# Mutating a nanobody against archaeal elongation factor 1-beta

The surface this nanobody covers on archaeal elongation factor 1-beta is a patch of beta strands and adjoining loops. It mixes aliphatic side chains and a loop phenylalanine with lysines and acidic residues.

Target sequence: MGRVLVTLKILPDGVESNLDELTEKLKNLDVGKFNSIEKEPIAFGLVALKPSYVVEDSGGVSDLLEEKAREIAGVKAAEVVDATLV

Starting nanobody: QVQLQESGGGLVQAGGSLRLSCAASGSIPNIFAMGWYRQAPGKEREFVAAIFEDGETVYADSVKGRFTISRDNAKNTVYLQMNSLKPEDTAVYYCAVLIVDNGPHLYWGQGTQVTVSS

Predicted structure:
Amino acid sequence: MGRVLVTLKILPDGVESNLDELTEKLKNLDVGKFNSIEKEPIAFGLVALKPSYVVEDSGGVSDLLEEKAREIAGVKAAEVVDATLV
Amino acid sequence: QVQLQESGGGLVQAGGSLRLSCAASGSIPNIFAMGWYRQAPGKEREFVAAIFEDGETVYADSVKGRFTISRDNAKNTVYLQMNSLKPEDTAVYYCAVLIVDNGPHLYWGQGTQVTVSS
């Protein structure tokens, strides 16, 4: 059983979203171990957040991460965009 | 796939008006935002205006008070009413659409030329 570095792409609700507060909530998801987070400009003043987490390579973990991220107030969308064995 | 078709560009005298349209077609499950960028020769593409699904609008400072963005959700179409046009508004105008399916995906149109003569 290996570990996987999973990266999400998080779309905030709007351009006025507090990215610092959202970042802190994403660091505390209680799924695996938070690794890092990057900002990625999209368009229209929107900035995506791309947190990564080290998790056990088990079924459903990517879905759980997406679900937990979507539960955070201020998140419009969340999607796994990368998964790499570590 | 998503296709964007811009129309309404052309040549106009300074002080004049144009109305741009951009219709989105194809697999468009959730259009979160629609908007316009422009690119003048030798310059980087710059933001012009956007309208979000809740009707909120954002404008670049250079166009506030002169340009008005709107959308028709039934037609998946965004409009840009451009009034009091200046020669510095000359550019290729690109429609952009941000669709949220599982995550955000940005799509670009082919562009339509707007030329403002003095």

All structures and outcomes here are model predictions, not experimental results. Numbering is sequential along each chain, with no antibody scheme.

At the start, binder residues A33, Y37, F47, A50 and A96 surround target F44, and Y37 also hydrogen-bonds to its backbone. Binder E53 forms a salt bridge with target K76, while CDR3 lies across the strands. Each mutant is built on and compared with the current lead, initially this starting design.

## G35D and N102L

Binder G35 in CDR1 only grazes target F44, and N102 in CDR3 rests against target E79. If G35D and N102L are applied, predicted binding drops sharply.

The mutant has no reliable pose, so there are no contacts to interpret. A charge beside the target's phenyl ring could be costly, but the two mutations aren't separated.

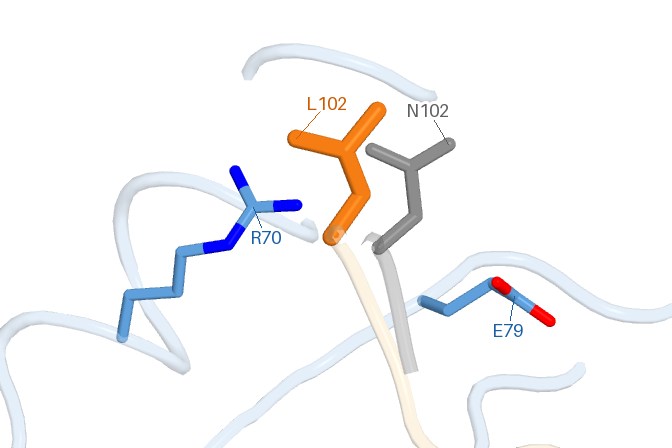
N102L near target R70 and E79, with the old side chain gray, the new one orange and target residues blue. The close-ups each come from a single predicted structure, whose polar contacts are dashed; the discussion ignores those that don't recur across predictions.

## G103R

Binder G103 in CDR3 hydrogen-bonds to target E79 through its backbone. The modelled interaction of the G103R mutant keeps about the strength of the current lead, which stays.

The arginine lies against target E79 without a salt bridge, and the hydrogen bond goes. Binder F32 and V100 gain contacts while P104 loses target L11, so gains and losses may cancel.

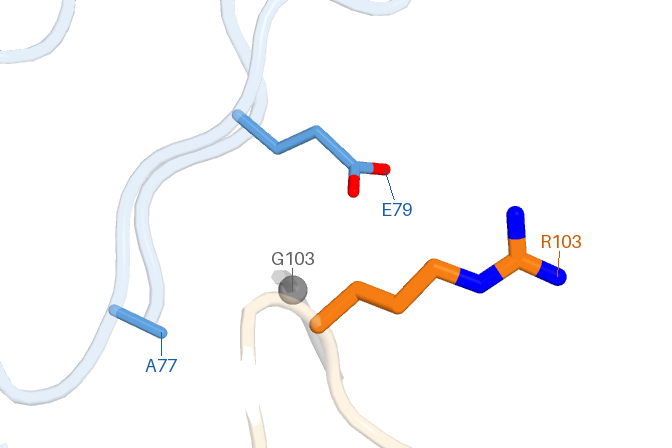
G103R with target A77 and E79.

## G35I and N102K

Binder G35, at the edge of target F44, becomes isoleucine, and N102, against target E79, becomes lysine. Predicted binding after these mutations is far worse than the current lead's.

Again no dependable pose emerges. Both an acidic and a hydrophobic replacement for binder G35 accompany large losses, which suggests limited room, though position 102 changes each time too.

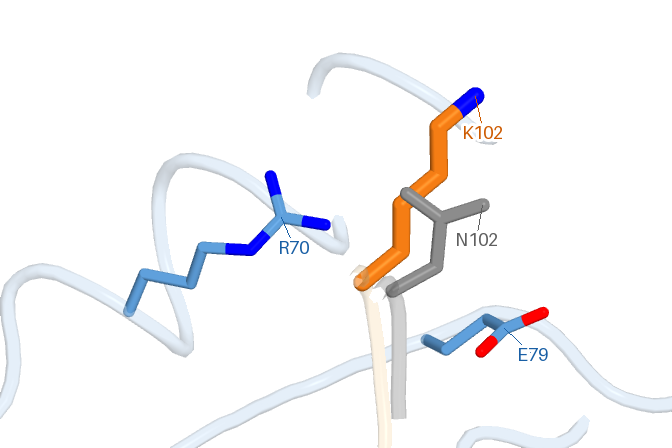
N102K with target R70 and E79.

## F52W

Binder F52 in CDR2 sits against target L46. Once F52W is introduced, the computed interaction weakens.

Tryptophan contacts target V15 and F44 and leaves L46. The larger ring probably cannot settle where phenylalanine does, so the lead keeps F52.

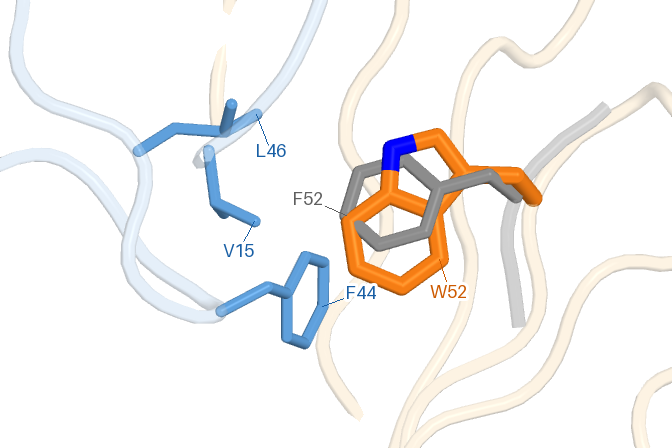
F52W with target V15, F44 and L46.

## A33V and P104I

Binder A33 in CDR1 touches target F44, and P104 in CDR3 lies on target K9, L11 and I42. Evaluating A33V with P104I predicts better binding, and this mutant becomes the current lead.

Binder V33 stays on target F44. Binder I104 keeps target K9 and L11, trades I42 for A77, and makes a backbone hydrogen bond to E79, while binder N102 and G103 lose their hold there. Binder F32 also gains target D13, and binder L98 gains target F44.

Unlike proline, isoleucine has a backbone NH to donate, and valine may fill space better than alanine. Either could explain the gain.

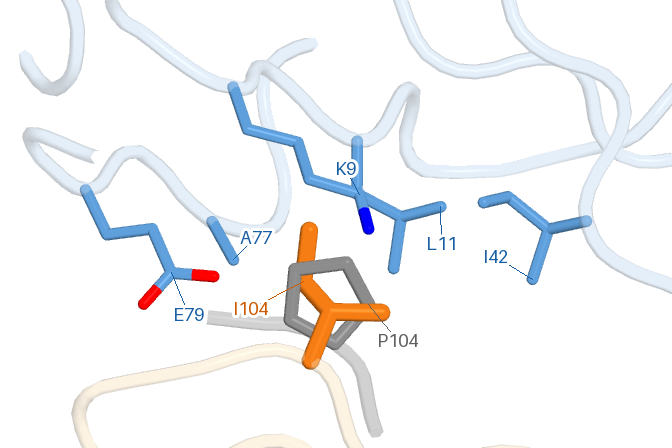
P104I with target K9, L11, I42, A77 and E79.

## N102G

Binder N102 now only brushes target E79. Binding-wise, the N102G mutant is predicted to be essentially unchanged, and it isn't kept.

Glycine is just as peripheral, while binder L98 picks up target L11. The asparagine side chain seems to contribute little.

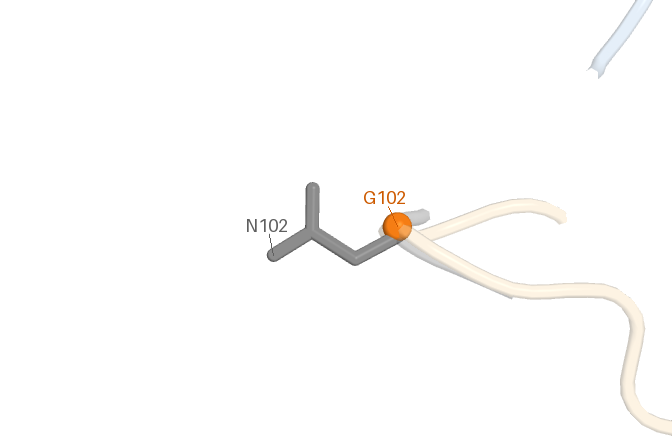
N102G, with no target residue near enough to draw.

## M34E, G35D and A50E

Binder M34 and G35 in CDR1 skim target F44, while A50 in CDR2 sits against it. If all three become acidic, expected binding falls steeply.

Binder E34 has no stable contact, D35 hydrogen-bonds to the target F44 backbone, and E50 grazes target V15, A43 and F44. Binder V33, Y37 and A96 lose their packing against target F44, although binder V58 gains some. Clustered carboxylates probably disrupt the hydrophobic pocket at a cost the hydrogen bond cannot repay.

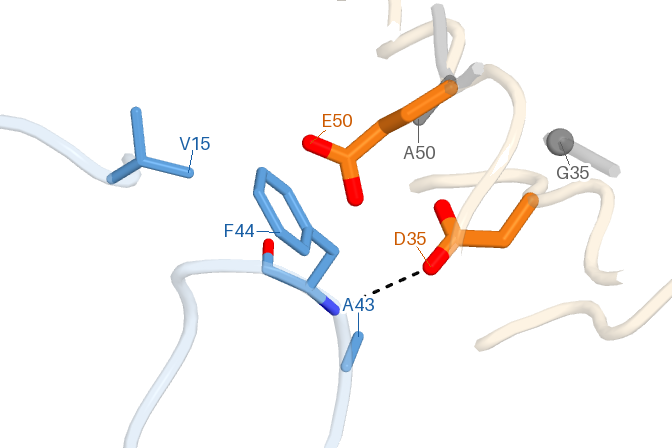
A50E and G35D with target V15, A43 and F44.

## F32E and N102Y

Binder F32 in CDR1 spans target L11, D13, L46 and K76, whereas N102 hardly reaches target E79. The predicted interaction of the F32E, N102Y mutant loses a great deal of strength against the current lead.

Binder E32 keeps only target K76, forming a salt bridge as binder E53 loses its own. Binder Y102 stays marginal, and L98 leaves target I42. The likely problem is giving up broad aromatic packing merely to move a salt bridge.

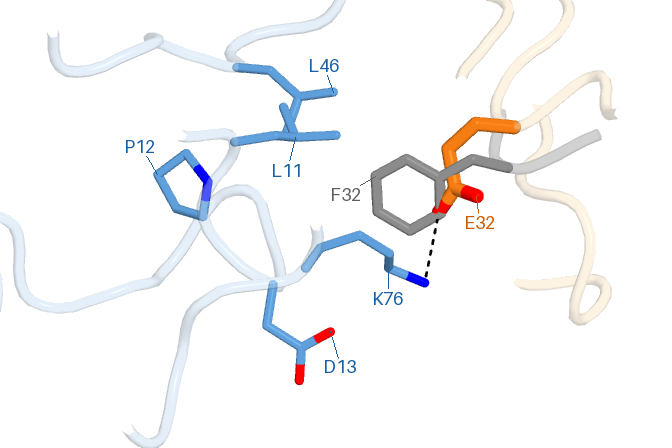
F32E with target L11, P12, D13, L46 and K76.

## V33M

Binder V33 lines the pocket for target F44. Modelled binding after V33M is worse than that of the current lead.

Methionine reaches target F44 and L46, but binder F52 shifts from target L46 to G14, and binder L98 loses target F44. The longer chain appears to displace useful neighbours.

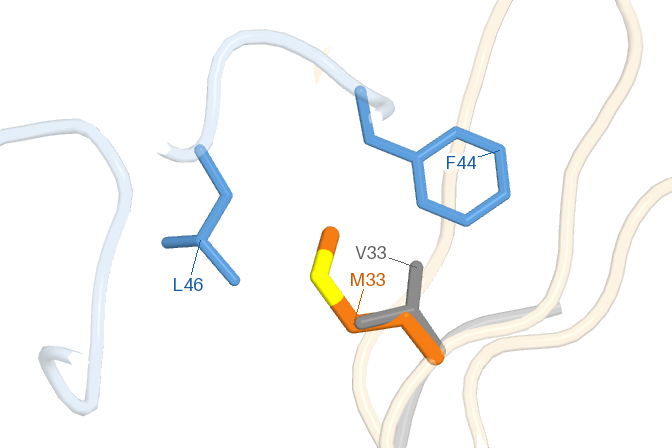
V33M with target F44 and L46.

## L98I

Binder L98 in CDR3 contacts target I42 and F44. Once L98I is introduced, the predicted interaction persists at much the same strength, and the lead keeps leucine.

Isoleucine holds target F44 but loses I42. Its similar size and hydrophobicity probably make it an adequate substitute.

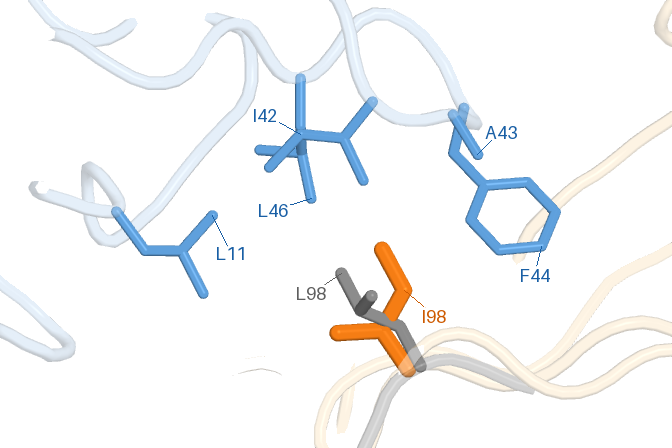
L98I with target L11, I42, A43, F44 and L46.

## V58Y, L98I and H105R

Binder V58 in CDR2 and H105 in CDR3 have no lasting target contact, while L98 lies on target I42 and F44. The calculation suggests better binding for this triple mutant, which becomes the current lead.

Binder Y58 reaches target V15, R105 forms a salt bridge with target E79, and I98 retains both of leucine's partners. Binder V100 gains target K76. Since L98I alone is about neutral, the added reach at 58 or the charge at 105 is the likelier cause, but neither is isolated.

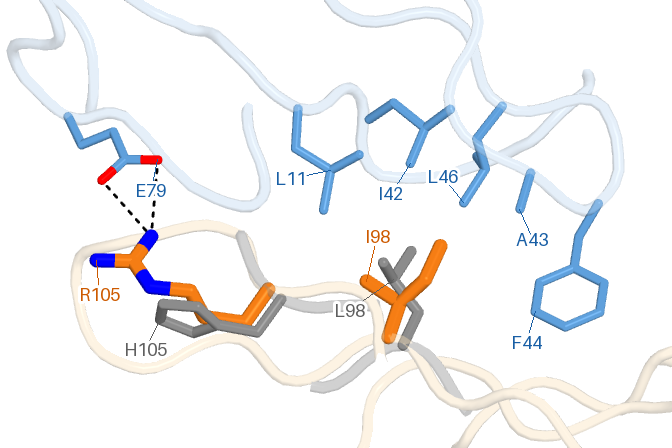
L98I and H105R with target residues including I42, F44 and E79.

## N102G alongside R105

In this lead, binder N102 makes only glancing contact with target R70, A78 and E79. For predicted binding, the N102G mutant is about level, so asparagine stays.

Glycine skirts the same residues, again suggesting that this side chain does little at the interface.

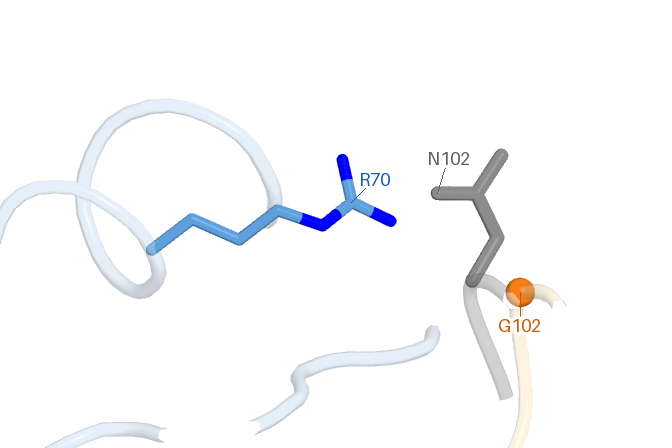
N102G with target R70.

## F32L, Y58K and V100I

Binder F32 covers target L11, D13, L46 and K76, binder Y58 meets target V15, and binder V100 in CDR3 touches target K76 and A77. If F32L, Y58K and V100I are applied, computed binding goes down.

Binder L32 keeps only target K76, K58 just grazes target F44, and I100 lies on target L11 and A77. Binder I98 and I104 gain some packing, but I104 loses target A77 and its hydrogen bond to target E79. Removing the aromatic rings plausibly hurts, as may the CDR3 rearrangement.

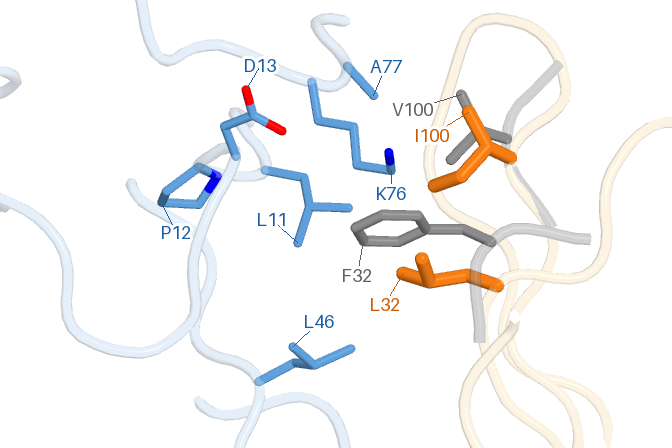
F32L and V100I with target residues including L11, L46, K76 and A77.

## A96M and I98Y

In CDR3, binder A96 and I98 both contact target F44, and I98 also meets target I42. The modelled interaction of the A96M, I98Y mutant is much weaker than the current lead's.

Methionine still touches target F44, but tyrosine lies on target I42, A43 and L46. Binder L106 loses target A43, and binder N102 gains a backbone hydrogen bond to target R70. Together, the larger side chains probably overfill the pocket.

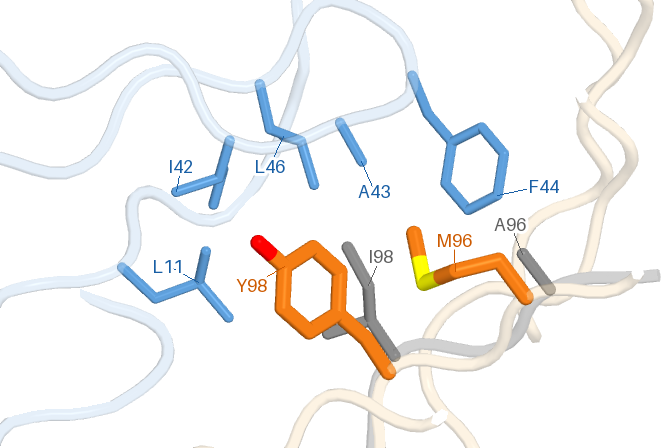
I98Y and A96M with target L11, I42, A43, F44 and L46.

## F32Y and I98D

Binder F32 rests on target L11, D13, L46 and K76, and binder I98 on target I42 and F44. Expected binding after F32Y and I98D is far below the current lead's.

Tyrosine keeps most of the ring's contacts and hydrogen-bonds to the target G14 backbone, while aspartate scarcely engages the hydrophobic patch. CDR3 contacts shift, with binder V100 losing target K76 and A77. An acid facing nonpolar residues is the stronger suspect, though F32Y isn't tested alone.

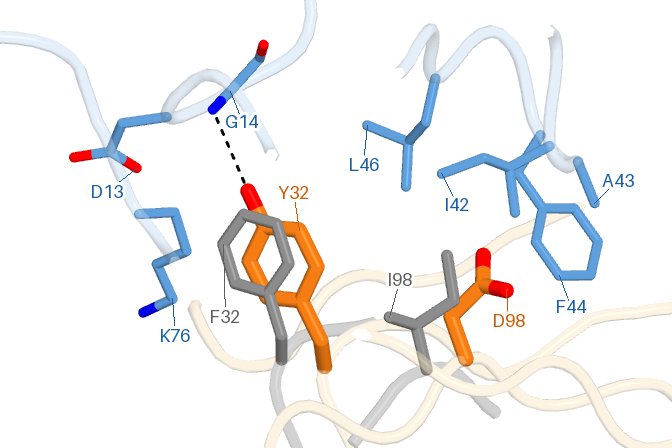
F32Y and I98D with target residues including G14, I42, F44 and K76.

## E56R

Binder E56 in CDR2 makes no consistent contact with the target. Once E56R is introduced, the predicted interaction strengthens, and this mutant becomes the current lead.

Arginine hydrogen-bonds to the backbone of target D13. That target loop carries both D13 and E16, so replacing a negative charge with a long, positive donor probably helps electrostatically too.

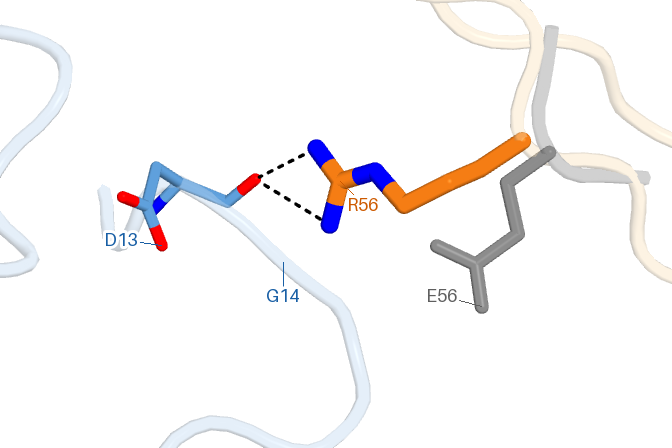
E56R with target D13 and G14.

## F32T and I98L

Binder F32 still covers target L11, D13, L46 and K76, with binder I98 on target I42 and F44. Evaluating F32T with I98L predicts much poorer binding, so neither is kept.

Threonine retains only target K76, and leucine moves to target L11. Binder R56 gains a salt bridge with target D13, while binder V100 loses target K76. Leucine at 98 serves in earlier leads, so the missing ring is the more probable cause.

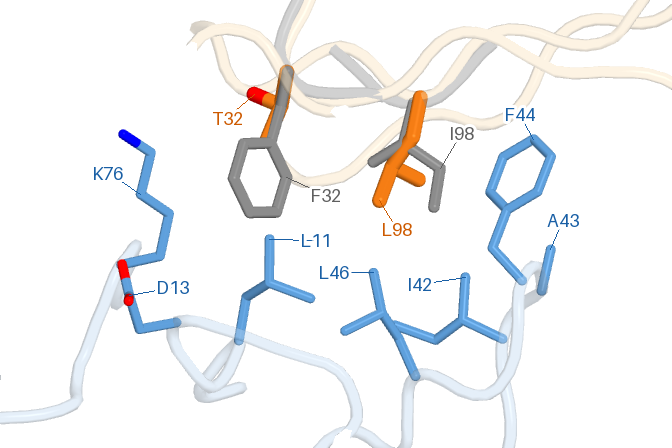
I98L and F32T with target residues including L11, I42, F44 and K76.

## The final design and what the target wants

The best design overall is the E56R mutant, carrying A33V, E56R, V58Y, L98I, P104I and H105R. Its predicted binding is far better than the starting nanobody's, and its interface is modelled with confidence.

Final sequence: QVQLQESGGGLVQAGGSLRLSCAASGSIPNIFVMGWYRQAPGKEREFVAAIFEDGRTYYADSVKGRFTISRDNAKNTVYLQMNSLKPEDTAVYYCAVIIVDNGIRLYWGQGTQVTVSS

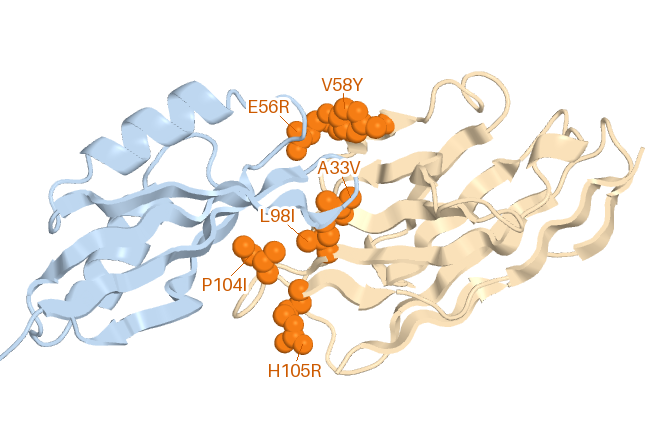
The final complex, with the target pale blue, the binder pale orange and side chains that differ from the start as orange spheres.

The predictions favor a snug, uncharged pocket around target F44, built from binder V33, Y37, F47, A50, A96 and isoleucine or leucine at 98, with glycine kept at 35. Mutants that bring acids or much larger side chains into this pocket all fare worse.

Beside the pocket, they favor phenylalanine at binder 32, spanning target L11, D13, L46 and K76, and phenylalanine over tryptophan at binder 52. Every mutant lacking the ring at 32 loses ground, although each carries other mutations. On the strands, the preferred design pairs binder E53 with target K76 and lays binder I104 on target K9, L11 and A77, with its backbone bonded to E79.

At the target's acidic loop, the predictions favor arginine at binder 56, the only gain traced to a single mutation. Binder Y58 on target V15 may also help, while binder R105 is less certain because its salt bridge is not among the final contacts. Extra polar contacts do not appear to compensate for lost hydrophobic packing, so the models favor adding them at the rim while keeping the core intact.